# Designing an antibody Fv against ThiS

The target is ThiS, a thiamine biosynthesis protein from Termititenax. Its site spans a helix, several strands and loops, and a glycine-rich tail. All structures and binding outcomes here come from computation, not experiment.

Target sequence: MKITLNGQPQEIADGLNIQSLIEQLNLTSQALVVEYNDTILQQEDWPKTVLSENDRLELIKFCGGG

Starting design: VH: EVQLVESGGGLVQPGGSLRLSCAASGFNFRKYLIHWVRQAPGKGLEWVASILPLINSPSYADSVKGRFTISADTSKNTAYLQMNSLRAEDTAVYYCARQKMRGVRYDGSDISYGADYWGQGTLVTVSS VL: DIQMTQSPSSLSASVGDRVTITCRASQSIGNDLAWYQQKPGKAPKLLIYSASSLESGVPSRFSGSRSGTDFTLTISSLQPEDFATYYCQQDYSVSWTFGQGTKVEIK

Predicted structure:
């Protein structure tokens, strides 16, 4: 399926939730802000939020550290 | 067109207070980091404070923690720097600058953007 | 804090010269470095972000590179309008630090 990730079109696997996408990107140790379709998601909602076709997702780091 | 306009600078005695304003226009204010950076006369650049208005998340340099407060009013597209307990070493031109948020690419990498627009600066003089 | 050590503190060069300014980070910062130009009485202007990416509207004679914790700003052919002070800045941590600046004077 296709989503928009930080303003760029991106093909992703069907059935991913936001938590599993963050894990796939190796970002689980990061302080992140997640904006999903213009709504800031709290971390407890990440595993509950399954990505759909044409979703807009912004994954934002506060700093460069890993 | 992008604009950042600082105001509120002036002469103040040690121990006094000033409130600086950074009025923004021409971009999505809530989605840019806003920074205050100062430059003492004849000296280099020193970061002071930052805020991401989207989540109201401030950060401060150690030299100003407990004395300065950064805030943002998204309804007015304006950031503020409340400066209390001012000292002579706070004398500087104060700039506000914007920076795009650090986004993550699908390979897990990110882009560190620079501060691509700066205001003209406002002078703060702390003197007896 | 991450210290940014910039060298030289000043230099003089002729129009057309290749100019190199260096900046060393006290720890690994990846590519999280920007270069700014500042002319007297003006705000800083962004030249380079992410170590090597040229900001829109900046002349192509400016370039940036990284080797480990060493970063370089190069002006391939110095122009009279390049008289300015140059600063590096790390953006790896939320607490920014700048190098002390390099003043470039045109002979």
């Amino acid at each position: 399926m296709k989503i928009t990730l930080n303003g760029q079109p991106q093909e992703i696997a069907d059935g991913l939730n936001i938590q599993s996408l963050i894990e796939q990107l190796n970002l689980t140790s990061q302080a992140l802000v997640v904006e999903y379709n213009d709504t800031i998601l709290q971390q407890e909602d990440w595993p509950k939020t399954v990505l759909s076709e044409n979703d807009r997702l912004e994954l934002i780091k506060f700093c460069g550290g890993g | 067109e992008v604009q950042l306009v600082e105001s509120g600078g002036g002469l103040v005695q040690p121990g006094g207070s000033l409130r600086l304003s950074c009025a923004a226009s021409g971009f999505n204010f809530r989605k840019y980091l806003i920074h205050w950076v100062r430059q003492a006369p004849g000296k280099g650049l020193e970061w002071v404070a930052s805020i991401l208005p989207l989540i109201n998340s401030p950060s401060y340099a150690d030299s100003v923690k407990g004395r300065f407060t950064i805030s943002a009013d998204t309804s007015k597209n304006t950031a503020y720097l409340q400066m209390n307990s001012l000292r002579a070493e706070d004398t500087a031109v104060y700039y506000c600058a914007r920076q795009k948020m650090r986004g993550v690419r699908y390979d897990g990498s990110d882009i560190s953007y620079g501060a691509d627009y700066w205001g003209q600066g406002t002078l703060v003089t702390v003197s007896s | 804090d991450i210290q940014m050590t910039q060298s030289p503190s000043s230099l003089s060069a002729s129009v057309g010269d290749r100019v190199t300014i260096t900046c060393r980070a006290s720890q690994s910062i990846g590519n999280d470095l920007a270069w700014y130009q500042q002319k007297p009485g003006k705000a800083p202007k962004l030249l380079i972000y992410s170590a090597s990416s040229l900001e829109s509207g900046v002349p192509s004679r400016f370039s940036g590179s990284r080797s480990g914790t060493d970063f370089t700003l190069t002006i391939s052919s110095l122009q009279p309008e390049d008289f300015a002070t140059y600063y590096c800045q790390q953006d790896y941590s939320v607490s920014w630090t700048f190098g002390q600046g390099t003043k470039v004077e045109i002979k």

Numbering is sequential along each chain. Binder residues are marked VH or VL, and unmarked residues belong to the target. The starting design is the current lead until a variant outperforms it.

## CDR-H3 and its neighbours

Q: Imagine a variant with VH S57G, VH V104I and VL Y92D. How does its affinity compare with the current lead's?

A: Predicted affinity is comparable, so the lead stays. VH I104 still rests against L27, L59 and K61 but loses valine's backbone hydrogen bonds. VH G57 gives up a faint contact, and VL D92 trades packing on the tail for a hydrogen bond to G65. Gains and losses may cancel.

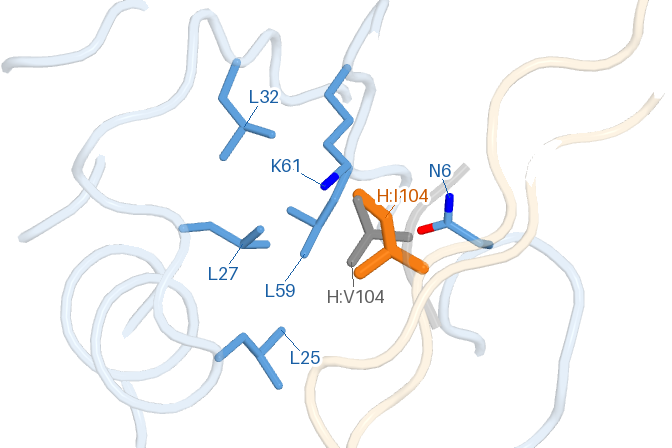
VH V104I near L27, L59 and K61, with the old side chain gray, the new one orange and target residues blue. Each close-up shows one of several predicted models, with close polar atoms joined by dashes; a bond that most other predictions lack is treated as absent in the text.

Q: Do VH S57T, VH Y106L and VH D110Q cost any binding?

A: Yes, predicted binding falls. No reliable complex emerges, so the new contacts are unknown. In the lead, VH Y106 lies against L5, Q10, I12, L21 and L25 and hydrogen-bonds to Q24, while VH D110 forms a salt bridge with K61. Leucine cannot make that hydrogen bond, nor glutamine that bridge.

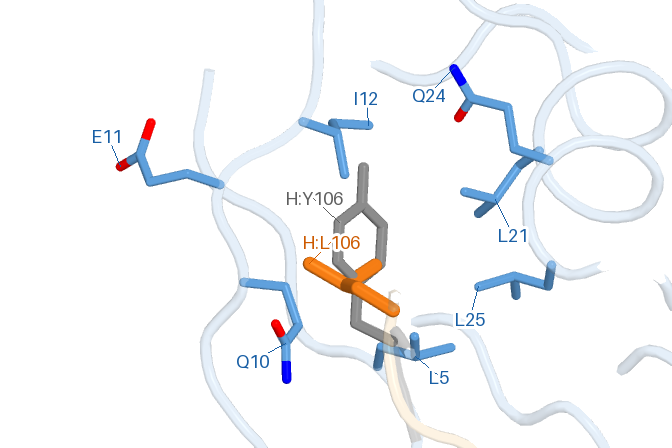
VH Y106L beside L5, I12, L21 and Q24.

Q: Should VH R102Y and VH G108K help the binder engage?

A: No, they are expected to hinder it greatly, and the binder's placement is uncertain. In the lead, VH R102 runs along K61, C63 and G64, and VH G108 grazes L25 and L27. Either bulky replacement might disturb the loop.

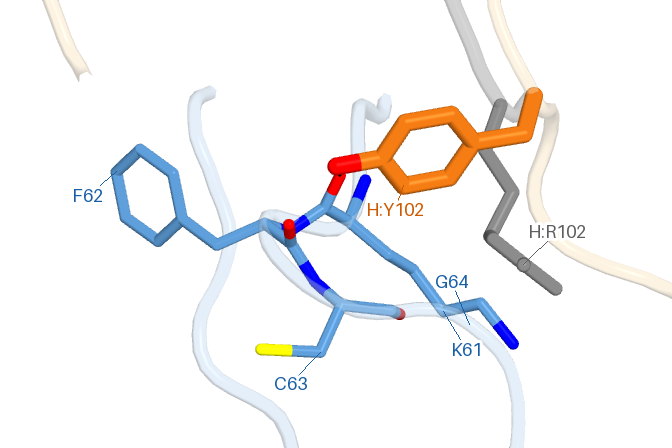
VH R102Y beside K61, C63 and G64.

Q: What is the expected outcome of VH I55F with VH Y106L?

A: Binding is likely much impaired, with no trustworthy structure to inspect. The lead's VH I55 nestles against V33, I40 and F62, where a ring may fit poorly, but losing the tyrosine could also be responsible.

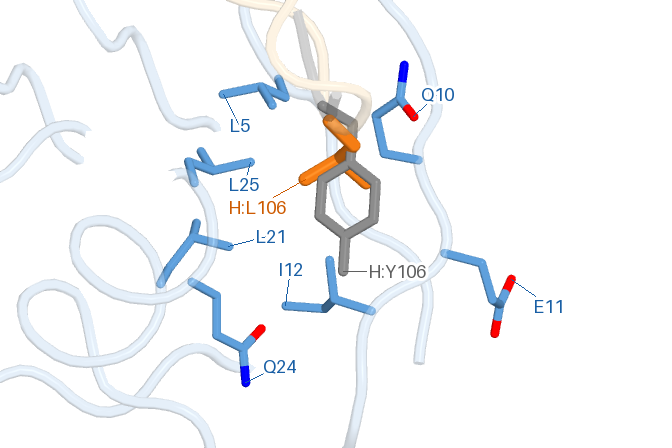
VH Y106L near Q10, I12, Q24 and L25.

## The surface around I40 and F62

Q: Does a variant with VH L54V and VH G103E outperform the current lead?

A: Yes, by a wide predicted margin, and it becomes the lead. VH V54 keeps leucine's contact with I40, while VH E103 packs against N6, which glycine only brushed. VH L33 picks up F62 as VH I55 loses it, and VL Y92 adds a backbone hydrogen bond to G65. Neither edit can be credited alone.

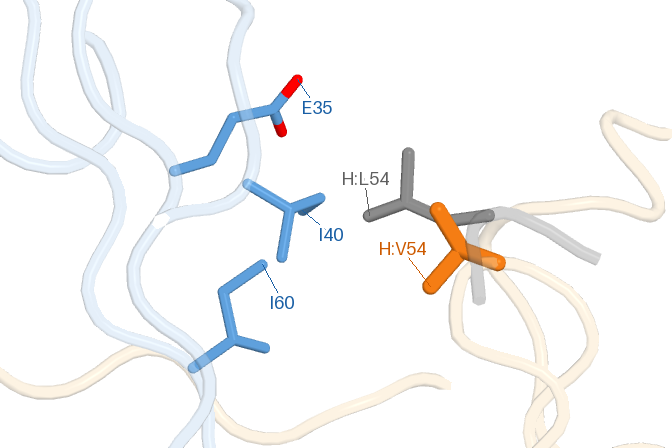
VH L54V near E35, I40 and I60.

Q: Do VH K31R, VH V54L and VL V94R give better affinity?

A: Yes, predicted affinity improves, and all three carry forward. The salt bridge at VH 31 moves from E58 to E35, restored VH L54 stays on I40, and VL R94 keeps F62 but lets go of C63. VH I55 and VH S57 now also touch F62, and VH M101 reaches K61. Fuller enclosure of F62 may contribute.

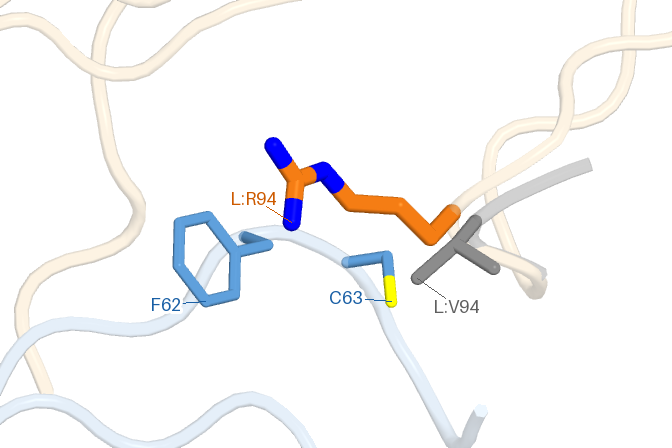
VL V94R beside F62 and C63.

## The patch beside the target's helix

Q: Suppose only VH S57D and VH Y106F differ from the current lead. How does affinity compare?

A: It is predicted to be lower. Lacking the hydroxyl, VH F106 loses the hydrogen bond to Q24, and it also leaves L21. VH D57 largely withdraws from F62, perhaps because a carboxylate is a poor partner for that ring.

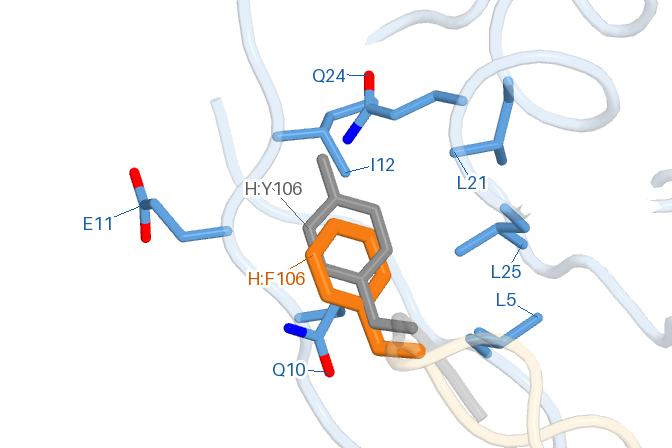
VH Y106F near I12, L21 and Q24.

Q: Is there a binding cost to VH Y106F, VL D32T and VL Y92F?

A: Yes, a large predicted one. VH F106 gains L25 but loses L21 and the Q24 bond. VL T32 moves closer to G64, yet VL F92 holds only G65, where tyrosine made backbone hydrogen bonds with G64, G65 and G66. Both ends of the interface appear to loosen.

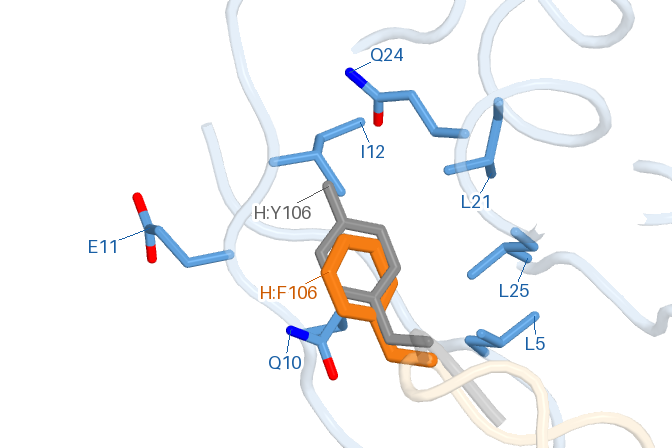
VH Y106F beside L5, Q10, Q24 and L25.

## Around K61 and the tail

Q: Would VH L52M, VH E103D and VH D110M aid engagement?

A: No, modelled engagement is far weaker. VH M52 loses leucine's hold on F62, though VH D103 still meets N6. VH M110 lies against K61 but cannot pair with its charge as aspartate did, a plausible part of the loss.

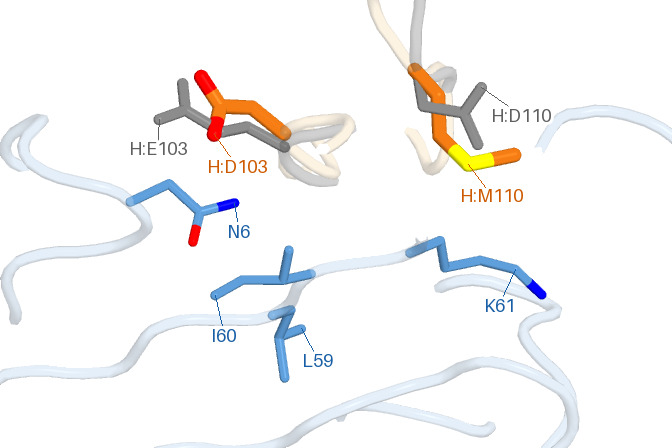
VH E103D and VH D110M near N6, I60 and K61.

Q: What outcome is expected from VH L52I and VH R102Y?

A: Binding is likely impaired. VH I52 still touches F62, and VH Y102 keeps the backbone bond to K61 but loses C63. Removing arginine's positive charge beside K61 brings no net benefit here. The VH R31 salt bridge also disappears, as does packing by VH I55 and VH S57 on F62.

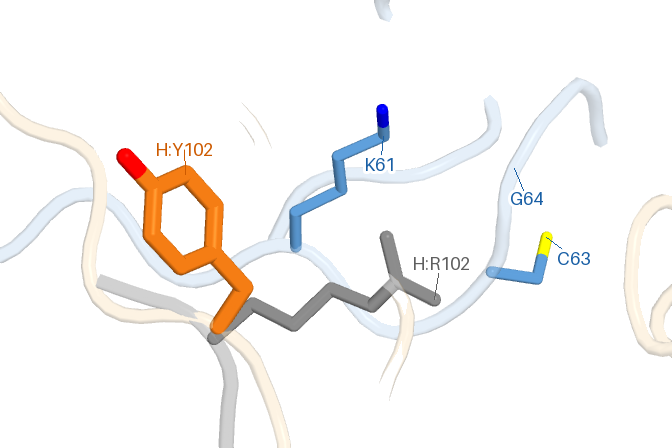
VH R102Y near K61, C63 and G64.

Q: Does pairing VH R102M with VL D91H beat the current lead?

A: No, it is predicted to fall far short. VH M102 preserves arginine's contacts with K61 and C63, whereas VL H91 loses aspartate's backbone hydrogen bond to G64. A different side chain may shift the backbone away from the tail.

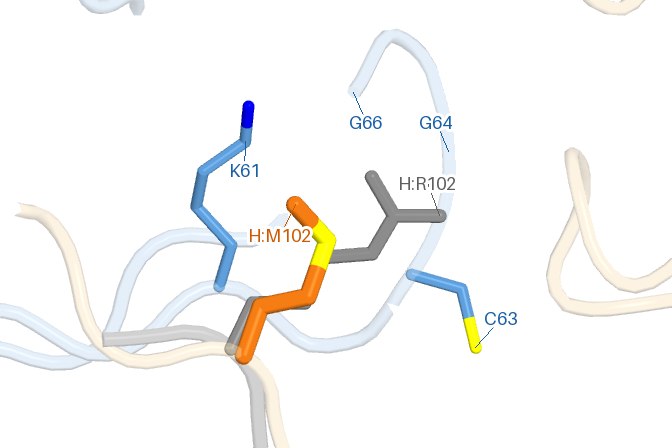
VH R102M beside K61, C63, G64 and G66.

## The rim and the hydrophobic centre

Q: Do VH L33I, VH G108E and VL R94V raise affinity?

A: No, computed affinity is much poorer. VH I33 stays on F62, but VL V94 shifts from F62 to C63, and VH S57 also leaves the ring. VH E108 loses glycine's light touch on L25 and L27. These modest changes do not fully explain the drop.

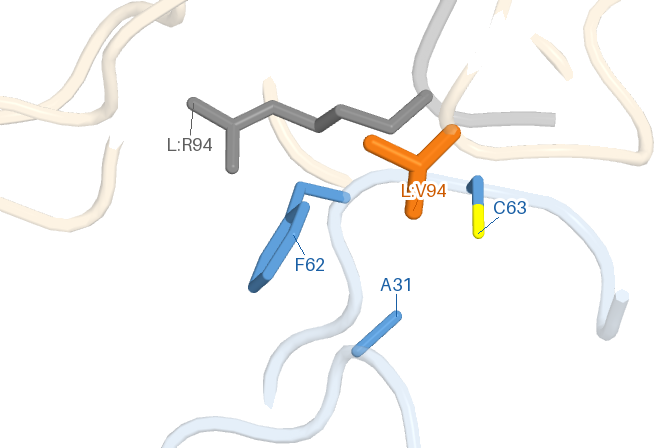
VL R94V near A31, F62 and C63.

Q: Picture the current lead with VH R31S and VH V104P. How does affinity compare?

A: Predicted affinity is far lower. VH S31 cannot replace arginine's salt bridge to E35. VH P104 keeps valine's packing but, having no amide hydrogen, loses the backbone bond with L59. Isoleucine lost that bond without an overall penalty, so the salt bridge or proline's rigidity may matter more.

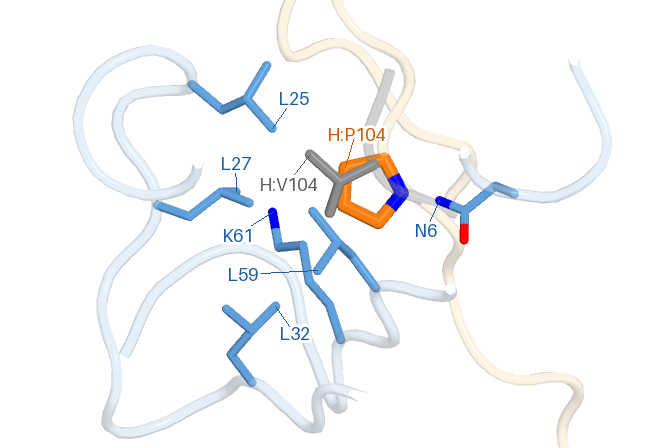
VH V104P among N6, L27, L59 and K61.

Q: Do VH R31N and VL D91N cost binding?

A: Yes, the predicted loss is large. Neutral VH N31 has no stable contact where arginine paired with E35. VL N91 only skims the tail and loses the backbone bond to G64, despite resembling aspartate in shape.

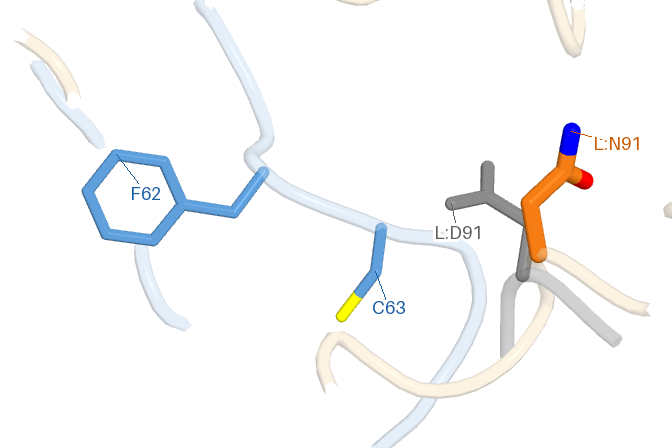
VL D91N near F62 and C63.

Q: Should VH L33Q and VH L52Y help engagement?

A: No, predicted engagement is about unchanged, and the lead stays. Both leucines packed on F62, and both replacements do too. VH Q33 adds a hydrogen bond to its backbone, and VH Y52 extends to V33 and I60. VH R30 takes over E35 from VH R31, so the contacts seem rearranged without net gain.

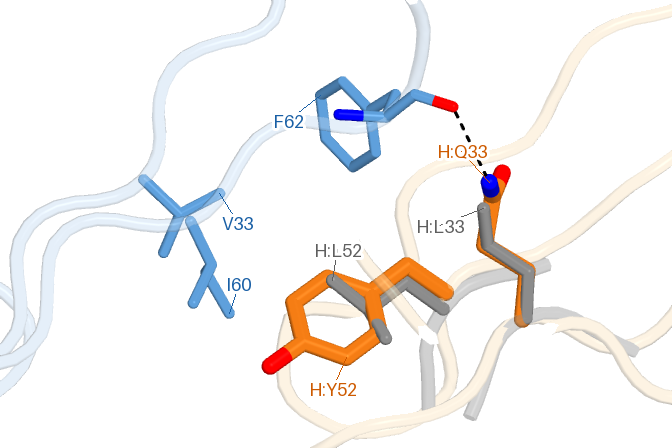
VH L52Y and VH L33Q near V33, I60 and F62.

Q: What is the expected result of VH L54A with VH Y106L?

A: Binding is likely much impaired. Small VH A54 scarcely reaches I40, which leucine covered. VH L106 keeps L5, Q10 and I12 but loses L21 and Q24. Both hydrophobic patches appear underfilled.

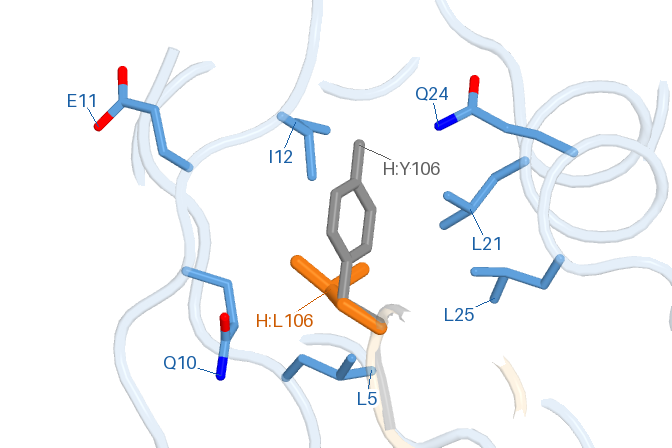
VH Y106L near L5, Q10, I12 and L21.

## What the target wants

The best design carries VH K31R, VH G103E and VL V94R, and is predicted to bind far better than the start, with a confidently modelled interface.

Final design: VH: EVQLVESGGGLVQPGGSLRLSCAASGFNFRRYLIHWVRQAPGKGLEWVASILPLINSPSYADSVKGRFTISADTSKNTAYLQMNSLRAEDTAVYYCARQKMREVRYDGSDISYGADYWGQGTLVTVSS VL: DIQMTQSPSSLSASVGDRVTITCRASQSIGNDLAWYQQKPGKAPKLLIYSASSLESGVPSRFSGSRSGTDFTLTISSLQPEDFATYYCQQDYSRSWTFGQGTKVEIK

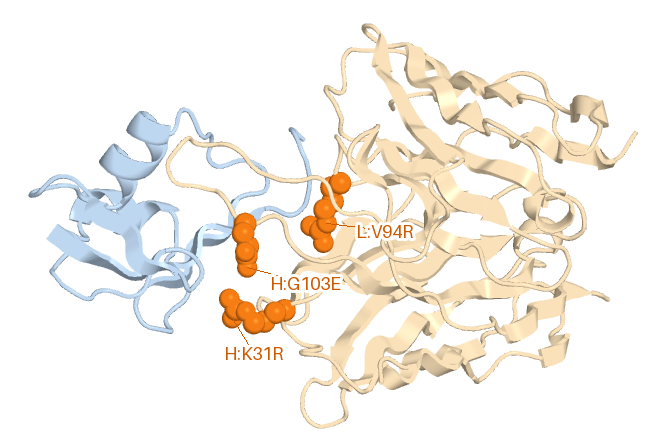
The whole final complex, with the target pale blue, the binder pale orange and side chains that differ from the start as orange spheres.

Because edits always come in groups, individual preferences are inferences. The predictions favor surrounding F62 through VH 33, 52, 55 and 57 and VL 94, mostly with nonpolar contact, and covering I40 with leucine or valine at VH 54. CDR-H3 does best with tyrosine at VH 106 reaching Q24, valine or isoleucine at VH 104, glutamate at VH 103 against N6, and arginine at VH 102.

They also favor a positive residue at VH 31 facing E35 or E58, aspartate at VH 110 facing K61, and VL D91 and VL Y92 holding the tail through backbone hydrogen bonds. The changes to avoid, each seen only in variants with weaker predicted binding, are removing those salt-bridge charges, replacing VH Y106, VH R102 or VL D91, shrinking VH 54 to alanine, and putting a large charged residue at VH 108.